Mutations in a nanobody against Roseomonas TonB

The target was the Gram-negative bacterial TonB protein from Roseomonas: MRIQGANPGADWMAAFRAWLDRNGYYPQMAAMAGEDGTATVRFTVLKNGRVQDLRLVSRSGSKWLDMGAQAMLRDKTLPPFPEGTRADSTEITLTIDYILIRR

The starting nanobody, numbered sequentially along its chain, was: QVQLVESGGGLVQAGGSLRLSCAASGRTPGIFLMGWFRQAPGKERESVAAIELSNGNTHYADSVKGRFTISRDNSKNTVYLQMNSLKPEDTAVYYCAAFAADPGSGLRADIYWGQGTQVTVSS

Computed backbone of the complex, before any changes:
Amino acid sequence: MRIQGANPGADWMAAFRAWLDRNGYYPQMAAMAGEDGTATVRFTVLKNGRVQDLRLVSRSGSKWLDMGAQAMLRDKTLPPFPEGTRADSTEITLTIDYILIRR
Amino acid sequence: QVQLVESGGGLVQAGGSLRLSCAASGRTPGIFLMGWFRQAPGKERESVAAIELSNGNTHYADSVKGRFTISRDNSKNTVYLQMNSLKPEDTAVYYCAAFAADPGSGLRADIYWGQGTQVTVSS
């Protein structure tokens, strides 16, 4: 997983990474189809944590992973910017590596 | 660790029915999806049917829609595959699979496989 963009500070990036660890999921239709891969999405996050302008930038090869990457973020409230942050918003590019481990 | 025990396979004539069972044991936290895959000789393993454990939603391969039904018991530890109107092309080893979320990252999933049960459909 890679997070790129002008960020509102290292504390926000850590909070967002923690949010992704708690709220990320493997799309079930992709799991059923045995599909993995890398999807890239781009979005604007507001100071209050709201997500705007979410879009797929790079396809994973799986429509289920591509849809799931967007669904994970759509209409969600991410961590708000830390107190004292000057920026009102920032654009984030998120690269998600979906991995299936066969046991 | 997850252990999957399949049963219900066998020999049946075309048009007949079989019911497969798969019991998950060994304390299975984090399983979010269970399903059935099959592999015929010389072919790749393919998905057949799956059920989401949180909400009961089901999914089927086009080749089995209307003939096969996946279900689970109320304990959610056992899933079933009811196979009706069987055709010779359904002949395969059927594998139960369970998909568990990785505890450290929901973007990773583990796949657990049963040993398989043979289904043979004679013409």

All structures and binding changes described here were computed, and none was confirmed by measurement.

1. I111R, in CDR3, was predicted to help binding. Isoleucine had packed against target L100 and R102, its backbone hydrogen-bonded to I101 and R103. Arginine kept only the L100 contact, while binder D110 reached target I101 and binder H59 left target M32. These contacts did not explain the gain. The mutant became the parent.

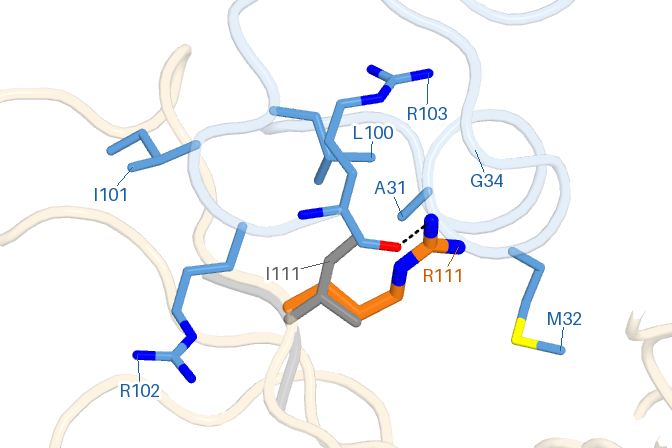
I111R near target L100, I101, R102 and R103, with the old side chain gray, the new one orange and target residues blue. In every panel, a dashed line is a polar contact in that particular model; the description keeps to bonds found in a majority of the models.

2. R108P, also in CDR3, was expected to reduce affinity sharply. Arginine had rested against target I99, but with proline the complex could not be modelled reliably. The ring may have distorted a segment that paired with the target's strand.

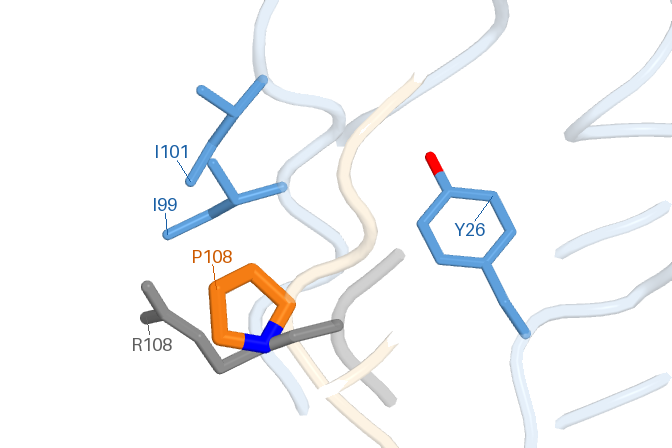
R108P beside target Y26, I99 and I101.

3. A109N was predicted to weaken binding greatly. This CDR3 alanine lay against target Y26 and made backbone hydrogen bonds to I99 and I101. The mutant found no dependable placement, perhaps because a larger, polar side chain fitted poorly so close to the paired backbones.

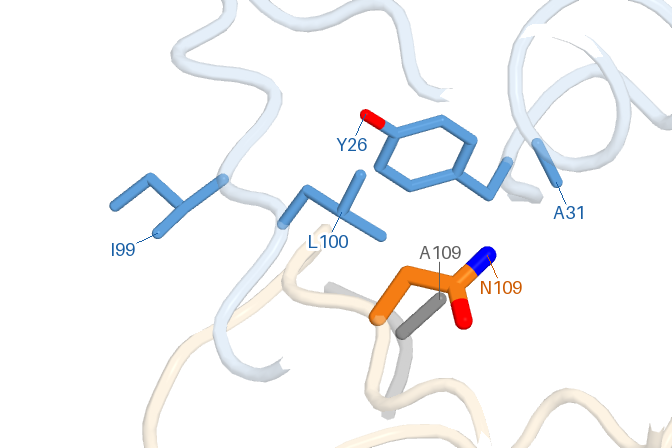
A109N with target Y26, A31, I99 and L100.

4. Introducing L33R in CDR1 lowered predicted binding substantially. Leucine had covered Q28 and M32 on a target helix, and the arginine mutant had no convincing bound arrangement. Burying a charge against methionine was a plausible cost.

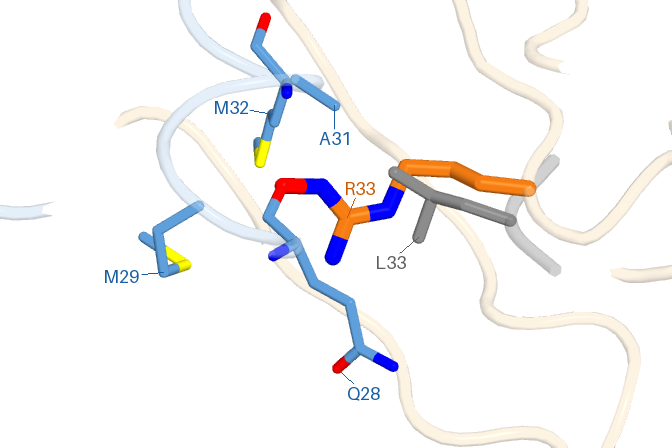
L33R facing target Q28, M29, A31 and M32.

5. Per the model, A109E severely impaired recognition of the target. Alanine's fit against target Y26 gave way to an uncertain complex. As with asparagine, the site probably offered little room or compensation for a polar group.

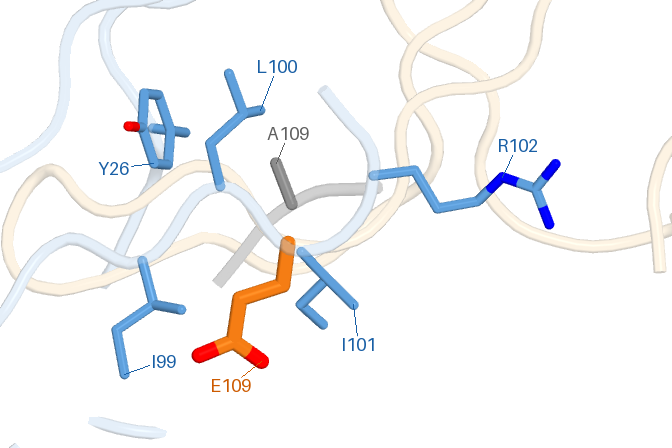
A109E laid onto the parent's pose, with target Y26, I99, L100, I101 and R102.

6. F99Y, in CDR3, was computed to be highly detrimental to binding. Phenylalanine had sat on target A31 and M32, whereas the tyrosine mutant could not be placed with confidence. Only a hydroxyl had been added, suggesting a snug, nonpolar site.

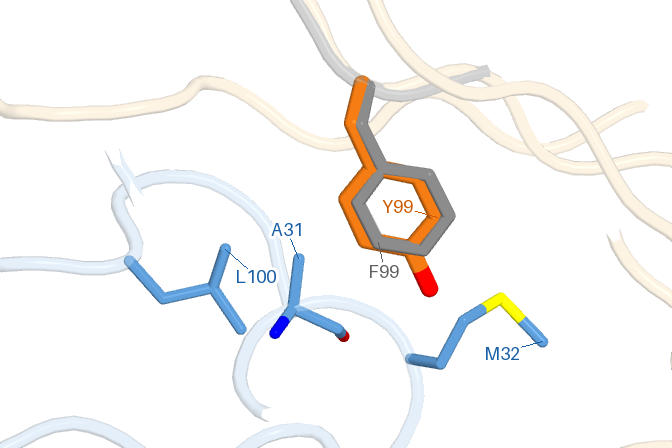
F99Y laid onto the parent's pose, with target A31, M32 and L100.

7. R111E was predicted to be roughly binding-neutral. Glutamate kept arginine's contact with target L100, added R102 and restored the backbone bonds to I101 and R103. Binder H59 regained target M32 and binder W113 met target R102, while binder D110 lost target I101. Charge reversal was thus tolerated, implying that positive charge was not essential here. The parent kept arginine.

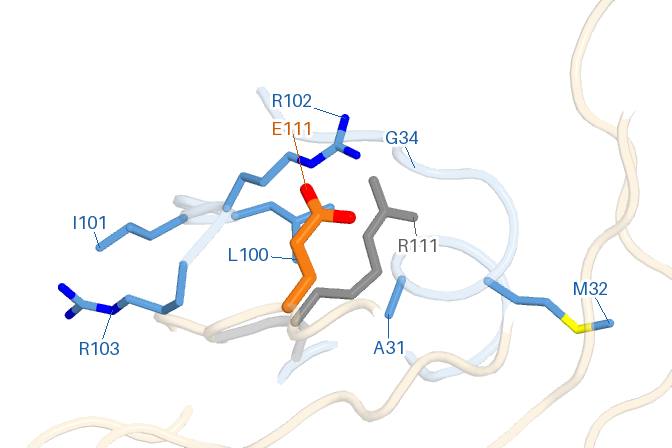
R111E alongside target L100, I101, R102 and R103.

8. F32M, in CDR1, was expected to reduce affinity heavily. The ring had spanned target Y26, Q28 and A31, and no reliable complex emerged without it. A flexible methionine presumably could not replace that broad, flat surface.

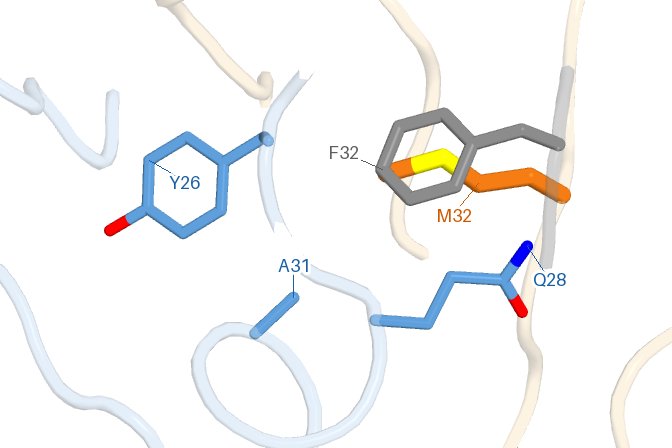
F32M against target Y26, Q28 and A31.

9. Y112F was predicted to leave binding essentially unchanged. This CDR3 tyrosine had no persistent target contact in the parent. Phenylalanine leaned on target R103, and binder R111 picked up target R102, but the hydroxyl seemed to matter little. The mutation was not kept.

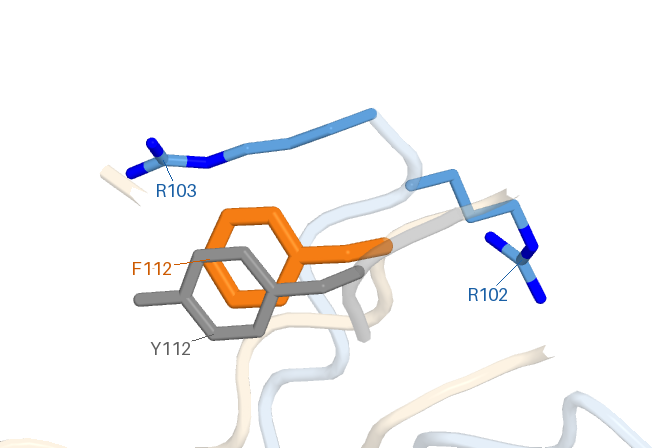
Y112F near target R102 and R103.

10. Introducing Y112L also left predicted binding about the same. Leucine only grazed target R102. Binder D110 gained a salt bridge and a hydrogen bond to that residue, while binder R111 traded packing on target L100 for a hydrogen bond to the target M32 backbone. Position 112 looked peripheral, and tyrosine stayed.

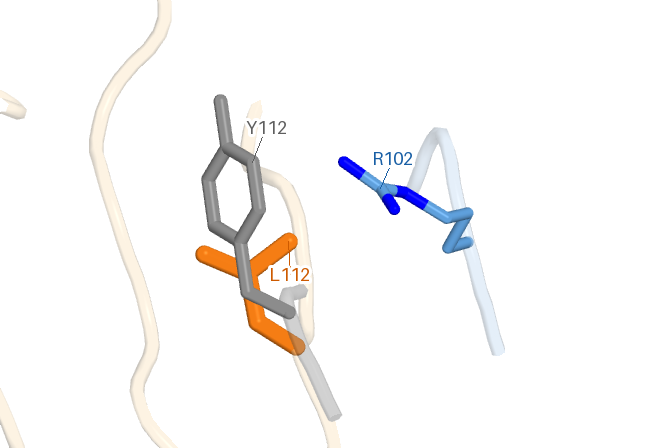
Y112L near target R102.

11. Per the model, L107F greatly enhanced recognition of the target. This CDR3 leucine had touched target G24, I96 and Y98, with a backbone hydrogen bond to I99. Phenylalanine kept all of these and reached target M1 and M72, although binder F32 lost target A31. The ring probably filled a hydrophobic pocket more completely. This mutant became the parent.

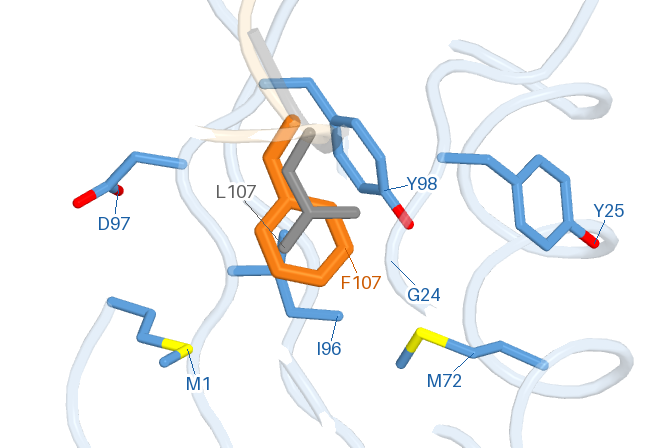
L107F among target M1, G24, M72, I96 and Y98.

12. G106P, next door in CDR3, was computed to be beneficial for binding. Glycine had offered only a backbone hydrogen bond to target Y26. Proline preserved it and added packing against target D21 and G24, and it may also have stiffened the loop in a useful shape. Binder F99 now reached target L100, and binder R111 reached target R102. The mutation was carried forward.

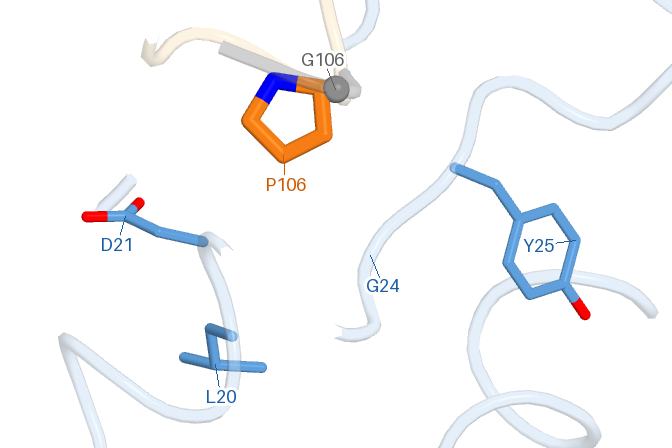
G106P beside target L20, D21, G24 and Y25.

13. F107M made little difference to predicted binding. Methionine lost target M1 but kept G24, M72, I96, Y98 and the backbone bond to I99. Reaching M72, which leucine had not done, may have mattered more than aromaticity. The parent retained phenylalanine.

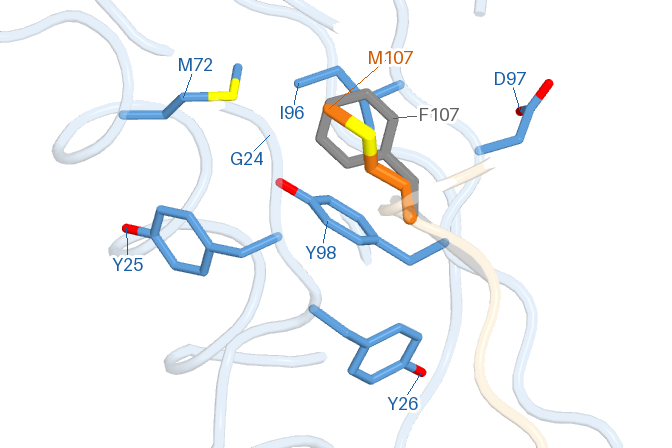
F107M among target G24, M72, I96 and Y98.

14. R111T was expected to reduce affinity steeply. Threonine kept target L100 and the backbone bonds to I101 and R103, and added a hydrogen bond to the I101 backbone, but lost R102. Binder F99 let go of target M32 and L100, binder H59 gained target M29 and M32, and binder R45 came near the like-charged target R102. Since isoleucine had also trailed arginine while glutamate matched it, this position may prefer a long side chain without beta-branching.

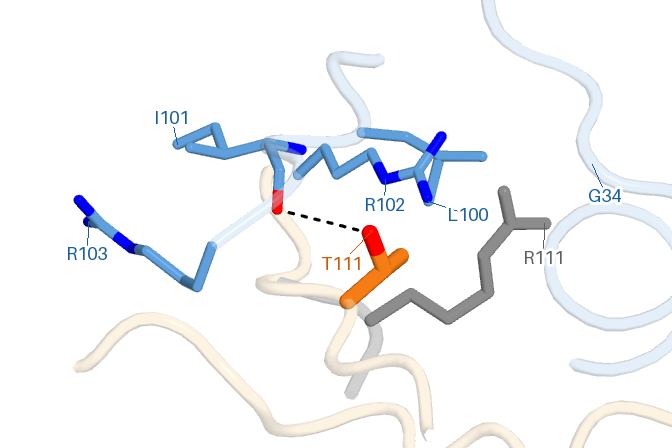
R111T alongside target L100, I101, R102 and R103.

15. F99L was predicted to weaken binding greatly. Leucine still met target A31 and M32 but fell short of L100. Binder D110 also lost its packing and salt bridge with target R103, and binder R111 lost target R102. Together with the tyrosine result, this suggested a site closely matched to phenylalanine, bridging the target's helix and strand.

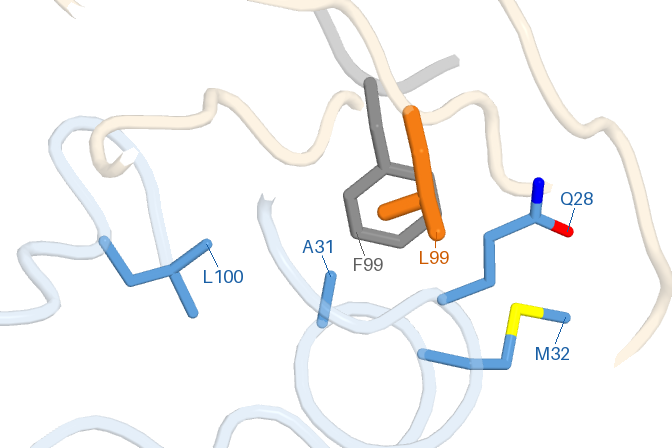
F99L with target Q28, A31, M32 and L100.

16. Introducing A109L lowered predicted binding, though less drastically than asparagine or glutamate had. Leucine retained alanine's contacts and added target A31 and L100, but binder F99 lost target L100, and binder D110 moved to target R102, giving up its R103 salt bridge. New contacts from binder D102 to target I101 and binder R111 to the target A31 backbone did not compensate. The extra bulk probably displaced its neighbours.

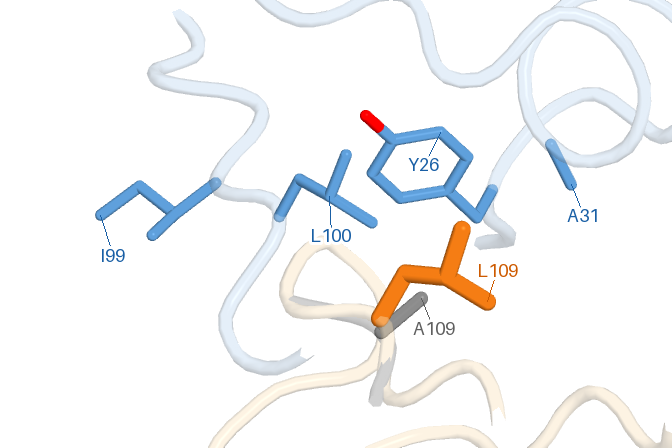
A109L with target Y26, A31, I99 and L100.

17. Per the model, F107P badly impaired recognition of the target. Proline kept target M1, I96, Y98 and the backbone bond to I99, but exchanged G24 and M72 for Y25 and Y26. Binder P106 lost target G24 and its hydrogen bond to Y26, and binder F99 lost target L100. Proline was probably too short for the pocket, and consecutive prolines may have misshaped the loop.

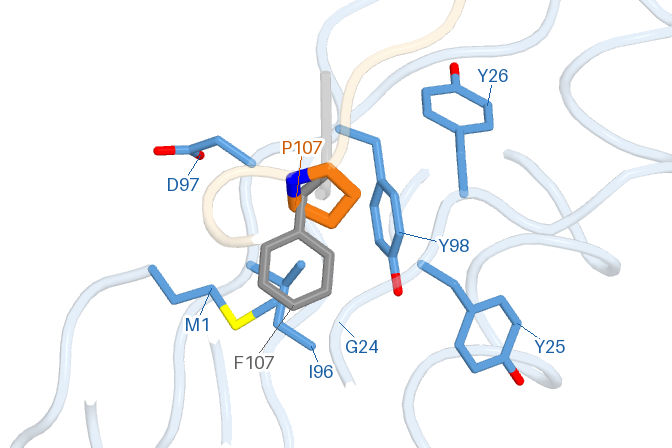
F107P among target M1, G24, Y25, Y26, I96 and Y98.

The best design overall was G106P/L107F/I111R, with a confidently modelled interface and far better predicted binding than the starting nanobody: QVQLVESGGGLVQAGGSLRLSCAASGRTPGIFLMGWFRQAPGKERESVAAIELSNGNTHYADSVKGRFTISRDNSKNTVYLQMNSLKPEDTAVYYCAAFAADPGSPFRADRYWGQGTQVTVSS

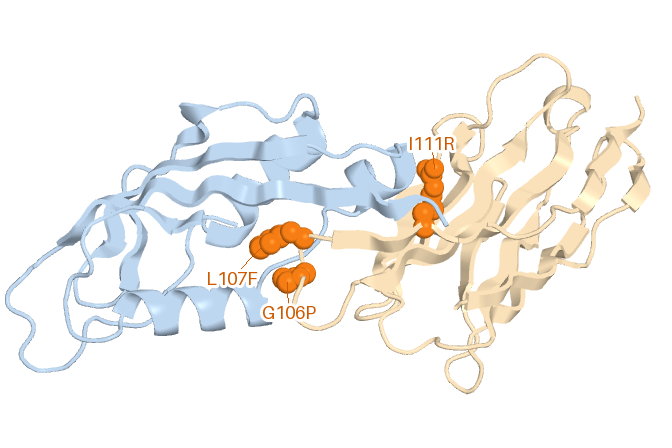
The whole final complex, with the target pale blue, the binder pale orange and the side chains that differ from the start as orange spheres.

The predictions favored a CDR3 that ran along the target's I99–R103 segment, held by backbone hydrogen bonds from binder positions 107, 109 and 111. Position 107 wanted a hydrophobic side chain long enough to reach target M72, either phenylalanine or methionine. Proline suited position 106, against target D21 and G24, but was strongly disfavored at 107 and 108. Position 109 did best as alanine, with bulk costly and polar bulk more so. Position 111 accepted a long side chain of either charge and did less well with isoleucine or threonine. Binder D110 formed a salt bridge with target R103, though it was never mutated, and position 112 tolerated both replacements tried.

Around the target's Y26–M32 stretch, the predictions favored keeping the binder's nonpolar F32, L33 and F99. The changes to avoid there were methionine in place of the ring at 32, a positive charge at 33, and either an added hydroxyl or a smaller side chain at 99.